# Mutating a minibinder against a DUF4287 protein

The target was a DUF4287 domain-containing protein from Actinomycetes.

Target sequence: MSFQAYLDNIETKTGRTPRQLIDEATEQGFDEKTKAGEILTWLSDAYGLGKGHGMAIVHVLKNGDRVGTEPEPLWLDGKASKPGR

Starting binder sequence: SDKEISRELKSAVEEMIKVLDAVDSSAKEIKKTIDAGEKVVKKLEGQDLSKDNQENLFVIKLLIQELKKAYFFLLNQ

Predicted starting complex, target first:
């Protein structure tokens, strides 16, 4: 399963886009230096996300919308708004 | 077995997070953790894994990237 597929599943599970979760994390005071475990605990408590889907959000929070192996940037603004087809 | 792989992957994920988040991890400890994670990925990548085991392997790959960032940061101080 691709990184983007994990992000899409997060939206299915939580009703939030990845960008919405990142924005909410930032409002909590989380940033790229926040402990991974702290962010994962918050995602679990607030949204019931396991470590798999939670780590996708942690990665984007710490690294932005790029994964080194992906040809395109990650889409964070929800499945319905994806560019192209 | 699927159960044995699951326990191994969950244990590895927990250990990798612990090393990543510890304020006092040494470069040596981080490198050892990276090497252990890469060995697990090499062993299991390409196998027909359950959905949960695929997910934990995905987590391990992301944790390796974070640990590498920490490793090179320490080497460049």
């Amino acid at each position: 399963m691709s990184f983007q597929a994990y992000l899409d599943n997060i939206e299915t599970k939580t009703g939030r886009t990845p960008r919405q979760l990142i924005d909410e994390a930032t409002e909590q005071g989380f940033d790229e230096k926040t402990k991974a475990g702290e962010i994962l605990t918050w995602l679990s408590d607030a949204y019931g996300l396991g470590k798999g889907h939670g780590m996708a959000i942690v990665h984007v929070l710490k690294n932005g919308d790029r994964v080194g192996t992906e040809p395109e940037p990650l889409w964070l603004d929800g499945k319905a708004s994806k560019p192209g087809r | 077995s699927d159960k044995e792989i699951s326990r191994e992957l969950k244990s590895a994920v927990e250990e990798m997070i612990k090393v990543l988040d510890a304020v006092d991890s040494s470069a040596k400890e981080i490198k050892k953790t990276i090497d252990a994670g890469e060995k697990v990925v090499k062993k299991l990548e390409g196998q027909d894994l359950s959905k949960d085991n695929q997910e934990n392997l995905f987590v391990i790959k992301l944790l390796i990237q974070e640990l590498k960032k920490a490793y090179f940061f320490l080497l460049n101080q």

All structures and binding outcomes here were computed predictions, not measurements.

## 1. Glu55 to Asp

When Glu55 to Asp was introduced into the binder's third helix, predicted binding improved. Glutamate had rested against target Tyr6 and Gly52, hydrogen-bonding to the Gly52 backbone. Aspartate stayed against Tyr6 and hydrogen-bonded to it, while binder Leu62 lost contact with target His59. The shorter side chain may have fitted its carboxylate more comfortably so close to the target's backbone. This mutant became the working design.

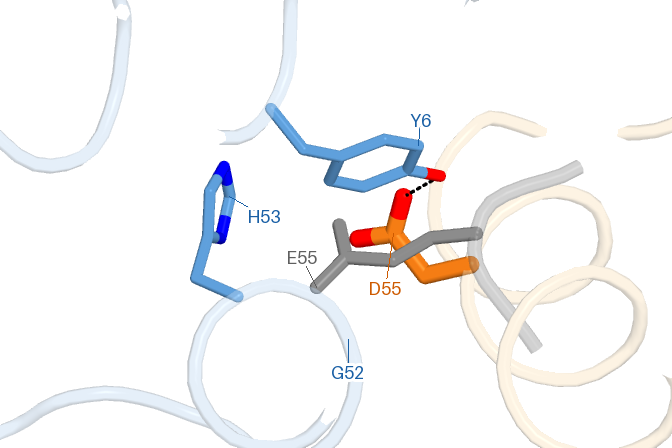
Binder Glu55 to Asp, with the old side chain gray, the new one orange, and target Tyr6, Gly52 and His53 blue. Each close-up shows one of several predicted models, with close polar atoms joined by dashes; the text counts only contacts that most of the models share.

## 2. Lys18 to Tyr and Val59 to Leu

Lys18 to Tyr and Val59 to Leu were tried together, and modelled binding held steady. Binder position 18, in the first helix, made no consistent target contact with either side chain. In the third helix, leucine kept valine's contacts with target Lys51 and Met55 and also reached Gly52, without evident benefit. The working design was unchanged.

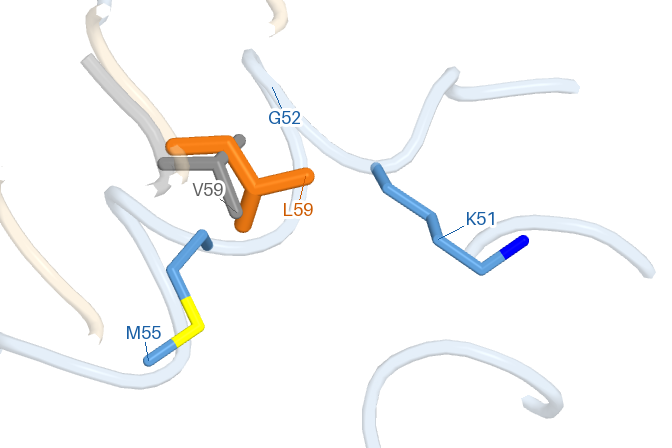
Binder Val59 to Leu beside target Lys51, Gly52 and Met55.

## 3. Val59 to Ala and Gln65 to Met

The mutant combining Val59 to Ala and Gln65 to Met was predicted to be affinity-enhancing. Alanine kept the contact with target Lys51 but gave up Met55. Farther along the third helix, glutamine had only grazed target His59, whereas methionine settled against target Val67.

Elsewhere, binder Ile17 reached target Leu40, and binder Gln54 gained a backbone hydrogen bond with target Tyr6. Binder Asp55 traded target Tyr6 for Gly50, and binder Phe58 left target Ala56. A smaller residue at 59 may have let the helix reseat while methionine added hydrophobic contact, but neither mutation was tested alone. Both were carried forward.

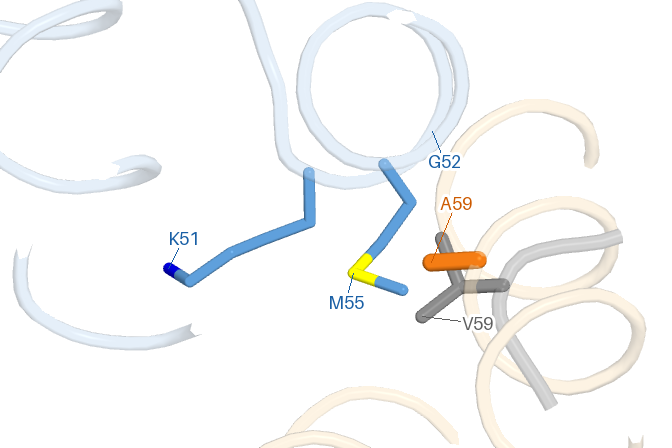
Binder Val59 to Ala beside target Lys51, Gly52 and Met55.

## 4. Phe58 to Met and Lys69 to Glu

With Phe58 to Met and Lys69 to Glu in the third helix, predicted binding weakened. The phenyl ring had lain against target Phe3, Tyr6 and Gly52, of which methionine kept only Tyr6. Lysine had hydrogen-bonded to target Asn63, which glutamate scarcely reached. Binder Gln54 lost its bond to target Tyr6, although binder Asp55 and Glu66 gained hydrogen bonds to target Tyr6 and His59, respectively. Either mutation could have caused the decline, and neither was kept.

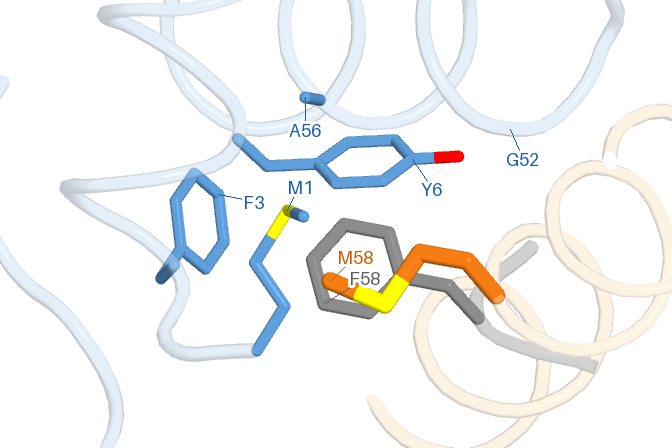
Binder Phe58 to Met near target Phe3, Tyr6 and Gly52.

## 5. Val13 to Met

Val13 to Met was tried in the first helix, and computed binding stayed level. Both side chains leaned on target Lys51, so the added length found no new partner. Binder Asp55 exchanged its contact with target Gly50 and its bond to the Lys51 backbone for Tyr6. Binder Ala59 reached target Met55, and binder Gln54 lost its bond to target Tyr6. These shifts apparently mattered little overall, and Val13 stayed.

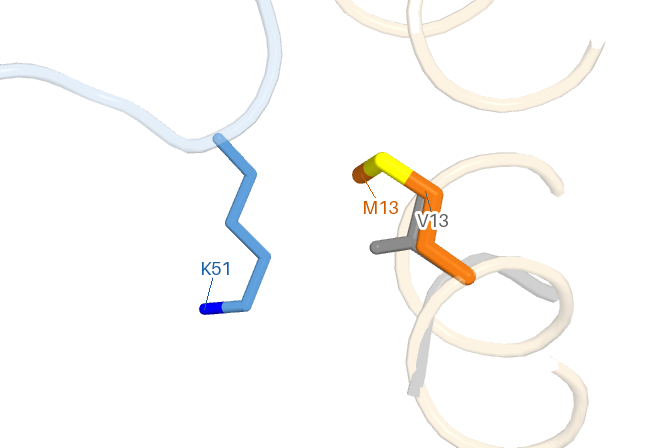
Binder Val13 to Met beside target Lys51.

## 6. Glu66 to Ala

The Glu66 to Ala mutant was predicted to be affinity-neutral. This third-helix glutamate had hydrogen-bonded to target Asn63, while alanine made no lasting contact. The bond therefore seemed dispensable, as often happens when water can satisfy the same polar groups. The working design kept Glu66.

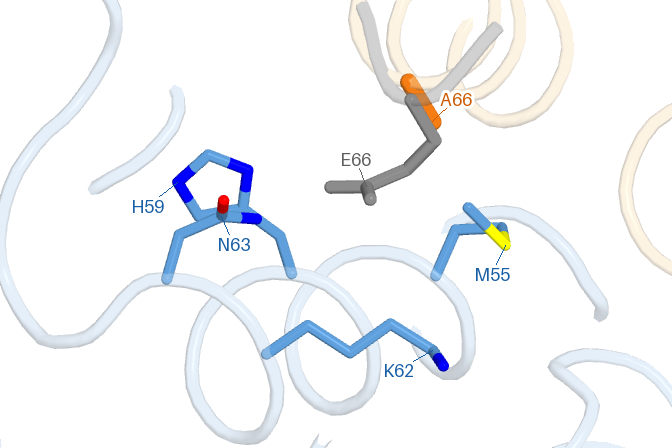
Binder Glu66 to Ala near target His59, Lys62 and Asn63.

## 7. Leu62 to Ser and Leu63 to Ile

When Leu62 to Ser and Leu63 to Ile entered the third helix, predicted binding stayed about the same. Binder Leu62 had touched target Phe3, Met55 and Ala56, and serine retained only Met55. Isoleucine at 63 met target Met55 just as leucine had. Binder Met65 now reached target Phe3 and binder Glu66 hydrogen-bonded to target His59, perhaps making up for the lost packing. Neither mutation was adopted.

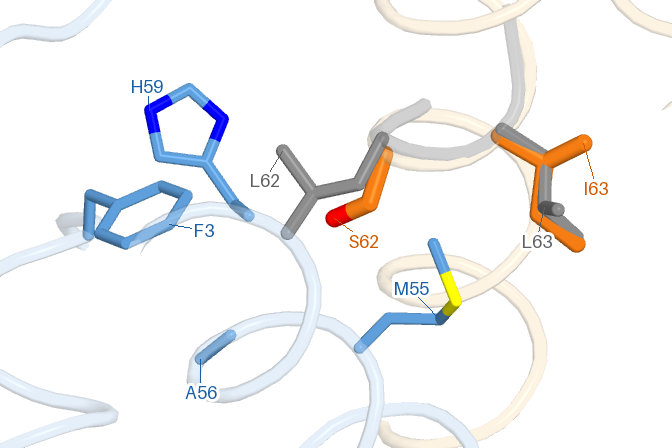
Binder Leu62 to Ser and Leu63 to Ile with target Phe3, Met55, Ala56 and His59.

## 8. Phe58 to Leu and Glu66 to Asp

Phe58 to Leu was tried with Glu66 to Asp, and modelled binding dropped. Leucine touched target Tyr6, Gly52 and His53 but missed Phe3, and binder Gln54 again lost its backbone bond. Aspartate kept the hydrogen bond to target Asn63 and added one to His59, which binder Met65 also reached. Since position 66 had tolerated alanine, losing the aromatic ring was the likelier cause. Both mutations were set aside.

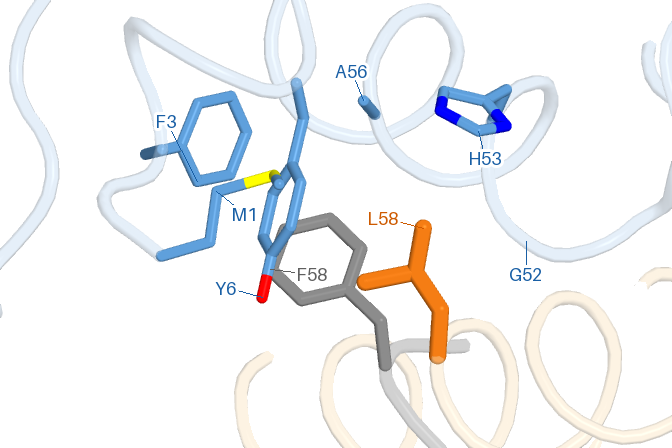
Binder Phe58 to Leu near target Phe3, Tyr6, Gly52 and His53.

## 9. Ala59 to Pro

The prediction classed Ala59 to Pro as affinity-reducing. Proline sat against target Gly52 and Met55 instead of Lys51, which binder Glu14 now leaned on. Binder Asp55 gained target Tyr6 but lost Gly50 and hydrogen bonds to the backbone of target Lys51 and Gly52. Proline lacks the amide hydrogen that a helix relies on, so it may have distorted the turn holding Asp55. Ala59 was retained.

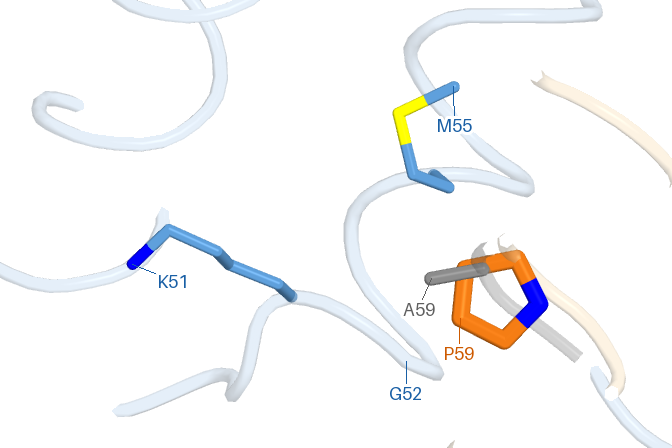
Binder Ala59 to Pro beside target Lys51, Gly52 and Met55.

## 10. Ala59 to Trp and Leu62 to Val

When Ala59 to Trp and Leu62 to Val were introduced, predicted binding weakened sharply. Alanine had touched target Lys51, and leucine target Phe3, Met55 and Ala56. The mutant could not be placed reliably on the target, so there were no new contacts to interpret. Crowding by the bulky tryptophan was plausible, given that position 62 had tolerated serine, but remained unproven. The working design stood.

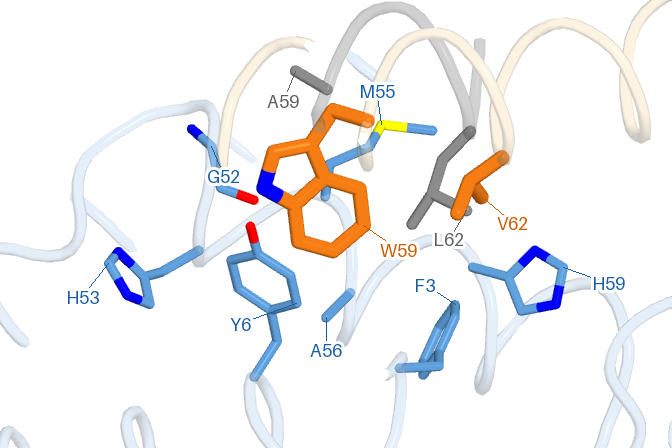
Binder Ala59 to Trp and Leu62 to Val with target Phe3, Gly52, Met55 and Ala56.

## 11. Ile17 to Glu

Ile17 to Glu was tried in the first helix, and modelled binding held steady. Isoleucine had rested on target Leu40 and Lys51. Glutamate kept Leu40 and formed a salt bridge with Lys51, but binder Glu14 lost its own bridge to that lysine. One charge pair seemingly just replaced another, and Ile17 stayed.

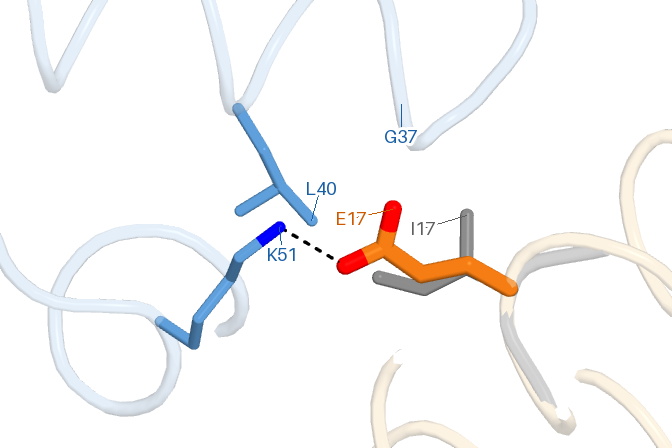
Binder Ile17 to Glu near target Gly37, Leu40 and Lys51.

## 12. Leu63 to Phe

The Leu63 to Phe mutant was computed to be affinity-neutral. Both side chains lay against target Met55, and the larger ring found nothing further. Together with the earlier isoleucine, this suggested that several hydrophobic shapes could serve here. The working design kept Leu63.

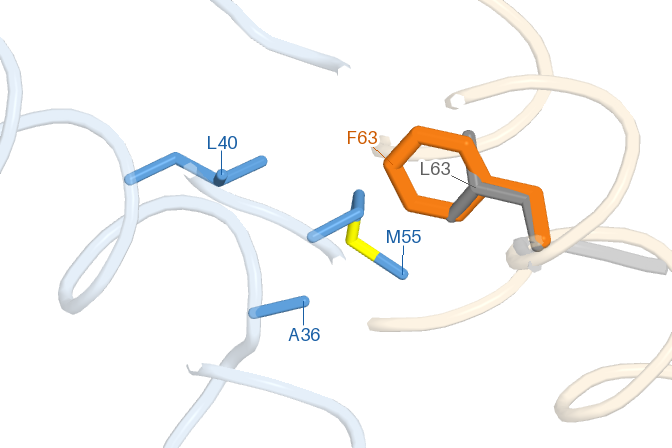
Binder Leu63 to Phe near target Ala36, Leu40 and Met55.

## 13. Asp21 to Glu and Glu66 to Ile

With Asp21 to Glu and Glu66 to Ile in the binder, predicted binding weakened greatly. In the first helix, aspartate had nestled against target Lys35 and Ala36 and hydrogen-bonded to the backbone of Ala36 and Gly37. Glutamate kept those bonds but no longer packed against Ala36. Binder Ile17 also left target Leu40 and Lys51, and binder Glu14 lost its salt bridge. Isoleucine at 66 gave up the bond to target Asn63 and only brushed Met55.

Because alanine at 66 had been tolerated, the longer acid at 21 may have done the damage by pushing the first helix away, though isoleucine could have contributed. Neither mutation was kept.

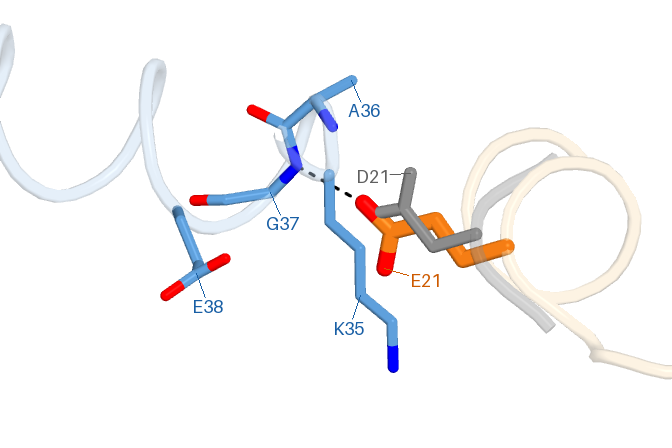
Binder Asp21 to Glu beside target Lys35, Ala36 and Gly37.

## 14. Phe58 to Asp and Leu62 to Phe

Phe58 to Asp was tried with Leu62 to Phe, and computed binding fell. Aspartate touched and hydrogen-bonded to target Tyr6 but lost Phe3 and Gly52. The new ring at 62 kept leucine's partners and extended to target Tyr6 and Gly52. Meanwhile, binder Met65 left target Val67 and binder Gln54 lost its backbone bond, while binder Glu66 bonded to target His59. A ring one turn along the helix apparently could not make up for the change at 58, and the pair was discarded.

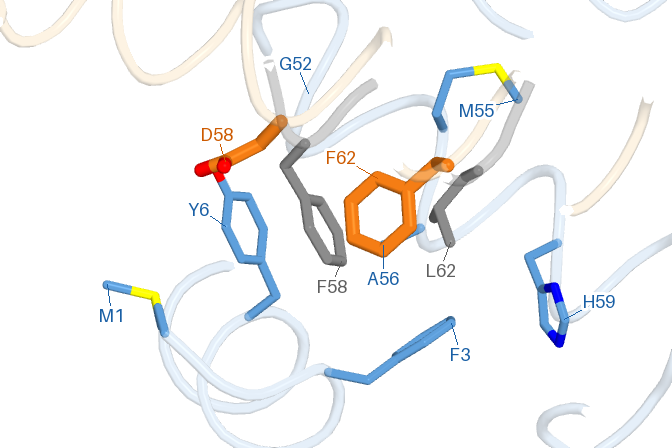
Binder Phe58 to Asp and Leu62 to Phe with target Phe3, Tyr6, Gly52, Met55 and Ala56.

## 15. Phe58 to Glu

The Phe58 to Glu mutant was predicted to be affinity-reducing. Glutamate kept target Tyr6 but lost Phe3 and Gly52, and binder Asp55 replaced Gln54 in hydrogen-bonding to that tyrosine. This single mutation showed that changing position 58 was enough to worsen the prediction. Every replacement there, hydrophobic or acidic, had lost its contact with target Phe3, suggesting that packing between the rings mattered. Phe58 was retained.

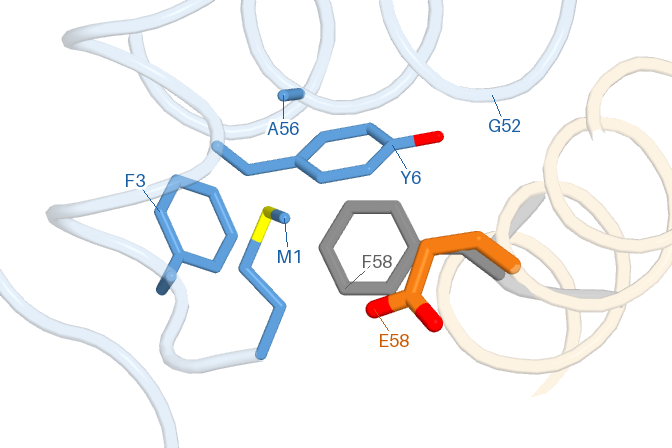
Binder Phe58 to Glu near target Phe3, Tyr6 and Gly52.

## 16. Leu62 to Ala

When Leu62 to Ala was introduced, predicted binding hardly changed. Alanine kept target Met55 but lost Phe3 and Ala56. As with serine at this position, binder Met65 reached target Phe3 and may have compensated. The working design kept Leu62.

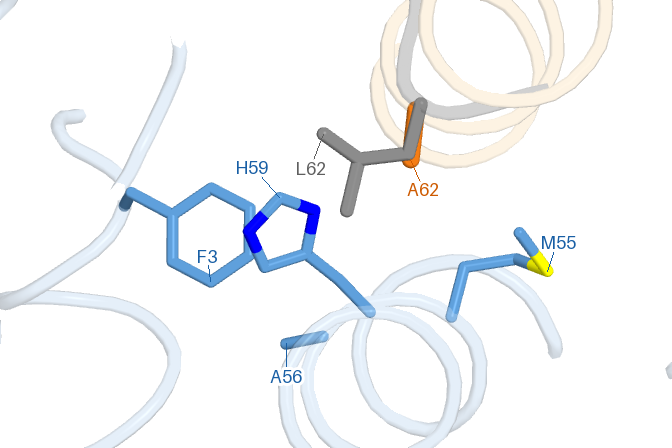
Binder Leu62 to Ala near target Phe3, Met55 and Ala56.

## The final design and what the predictions favored

The best design carried Glu55 to Asp, Val59 to Ala and Gln65 to Met. Its interface was modelled with confidence, and its predicted binding was far better than that of the starting binder.

Final binder sequence: SDKEISRELKSAVEEMIKVLDAVDSSAKEIKKTIDAGEKVVKKLEGQDLSKDNQDNLFAIKLLIMELKKAYFFLLNQ

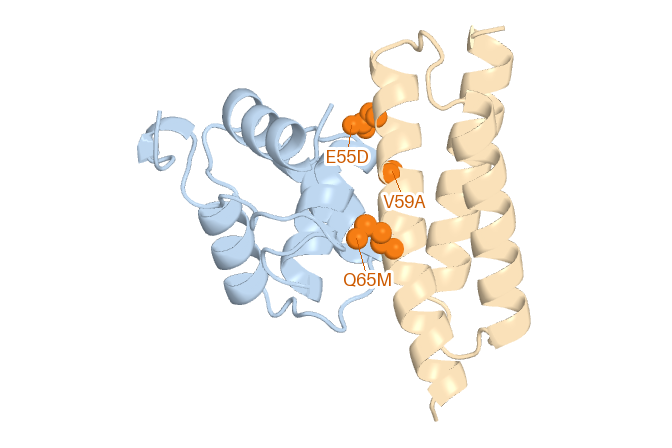
The final complex, with the target pale blue, the binder pale orange and the side chains that differ from the start as orange spheres.

On the binder's third helix, the predictions favored a short acid at 55, hydrogen-bonded to the backbone of target Lys51, Gly52 and His53, and phenylalanine at 58, against target Phe3 and Tyr6. They also favored, as a pair, a small alanine at 59 and a methionine at 65 reaching target Val67. On the first helix, Asp21 appeared worth preserving against the backbone of target Ala36 and Gly37, with binder Val13, Glu14 and Ile17 gathered around target Lys51.

Binder positions 13, 17, 62, 63 and 66 each accepted some substitution without predicted gain or loss, so a new contact was not in itself an improvement. The predictions argued against replacing Phe58 or putting proline at 59, and most strongly against tryptophan at 59 combined with valine at 62, or glutamate at 21 combined with isoleucine at 66.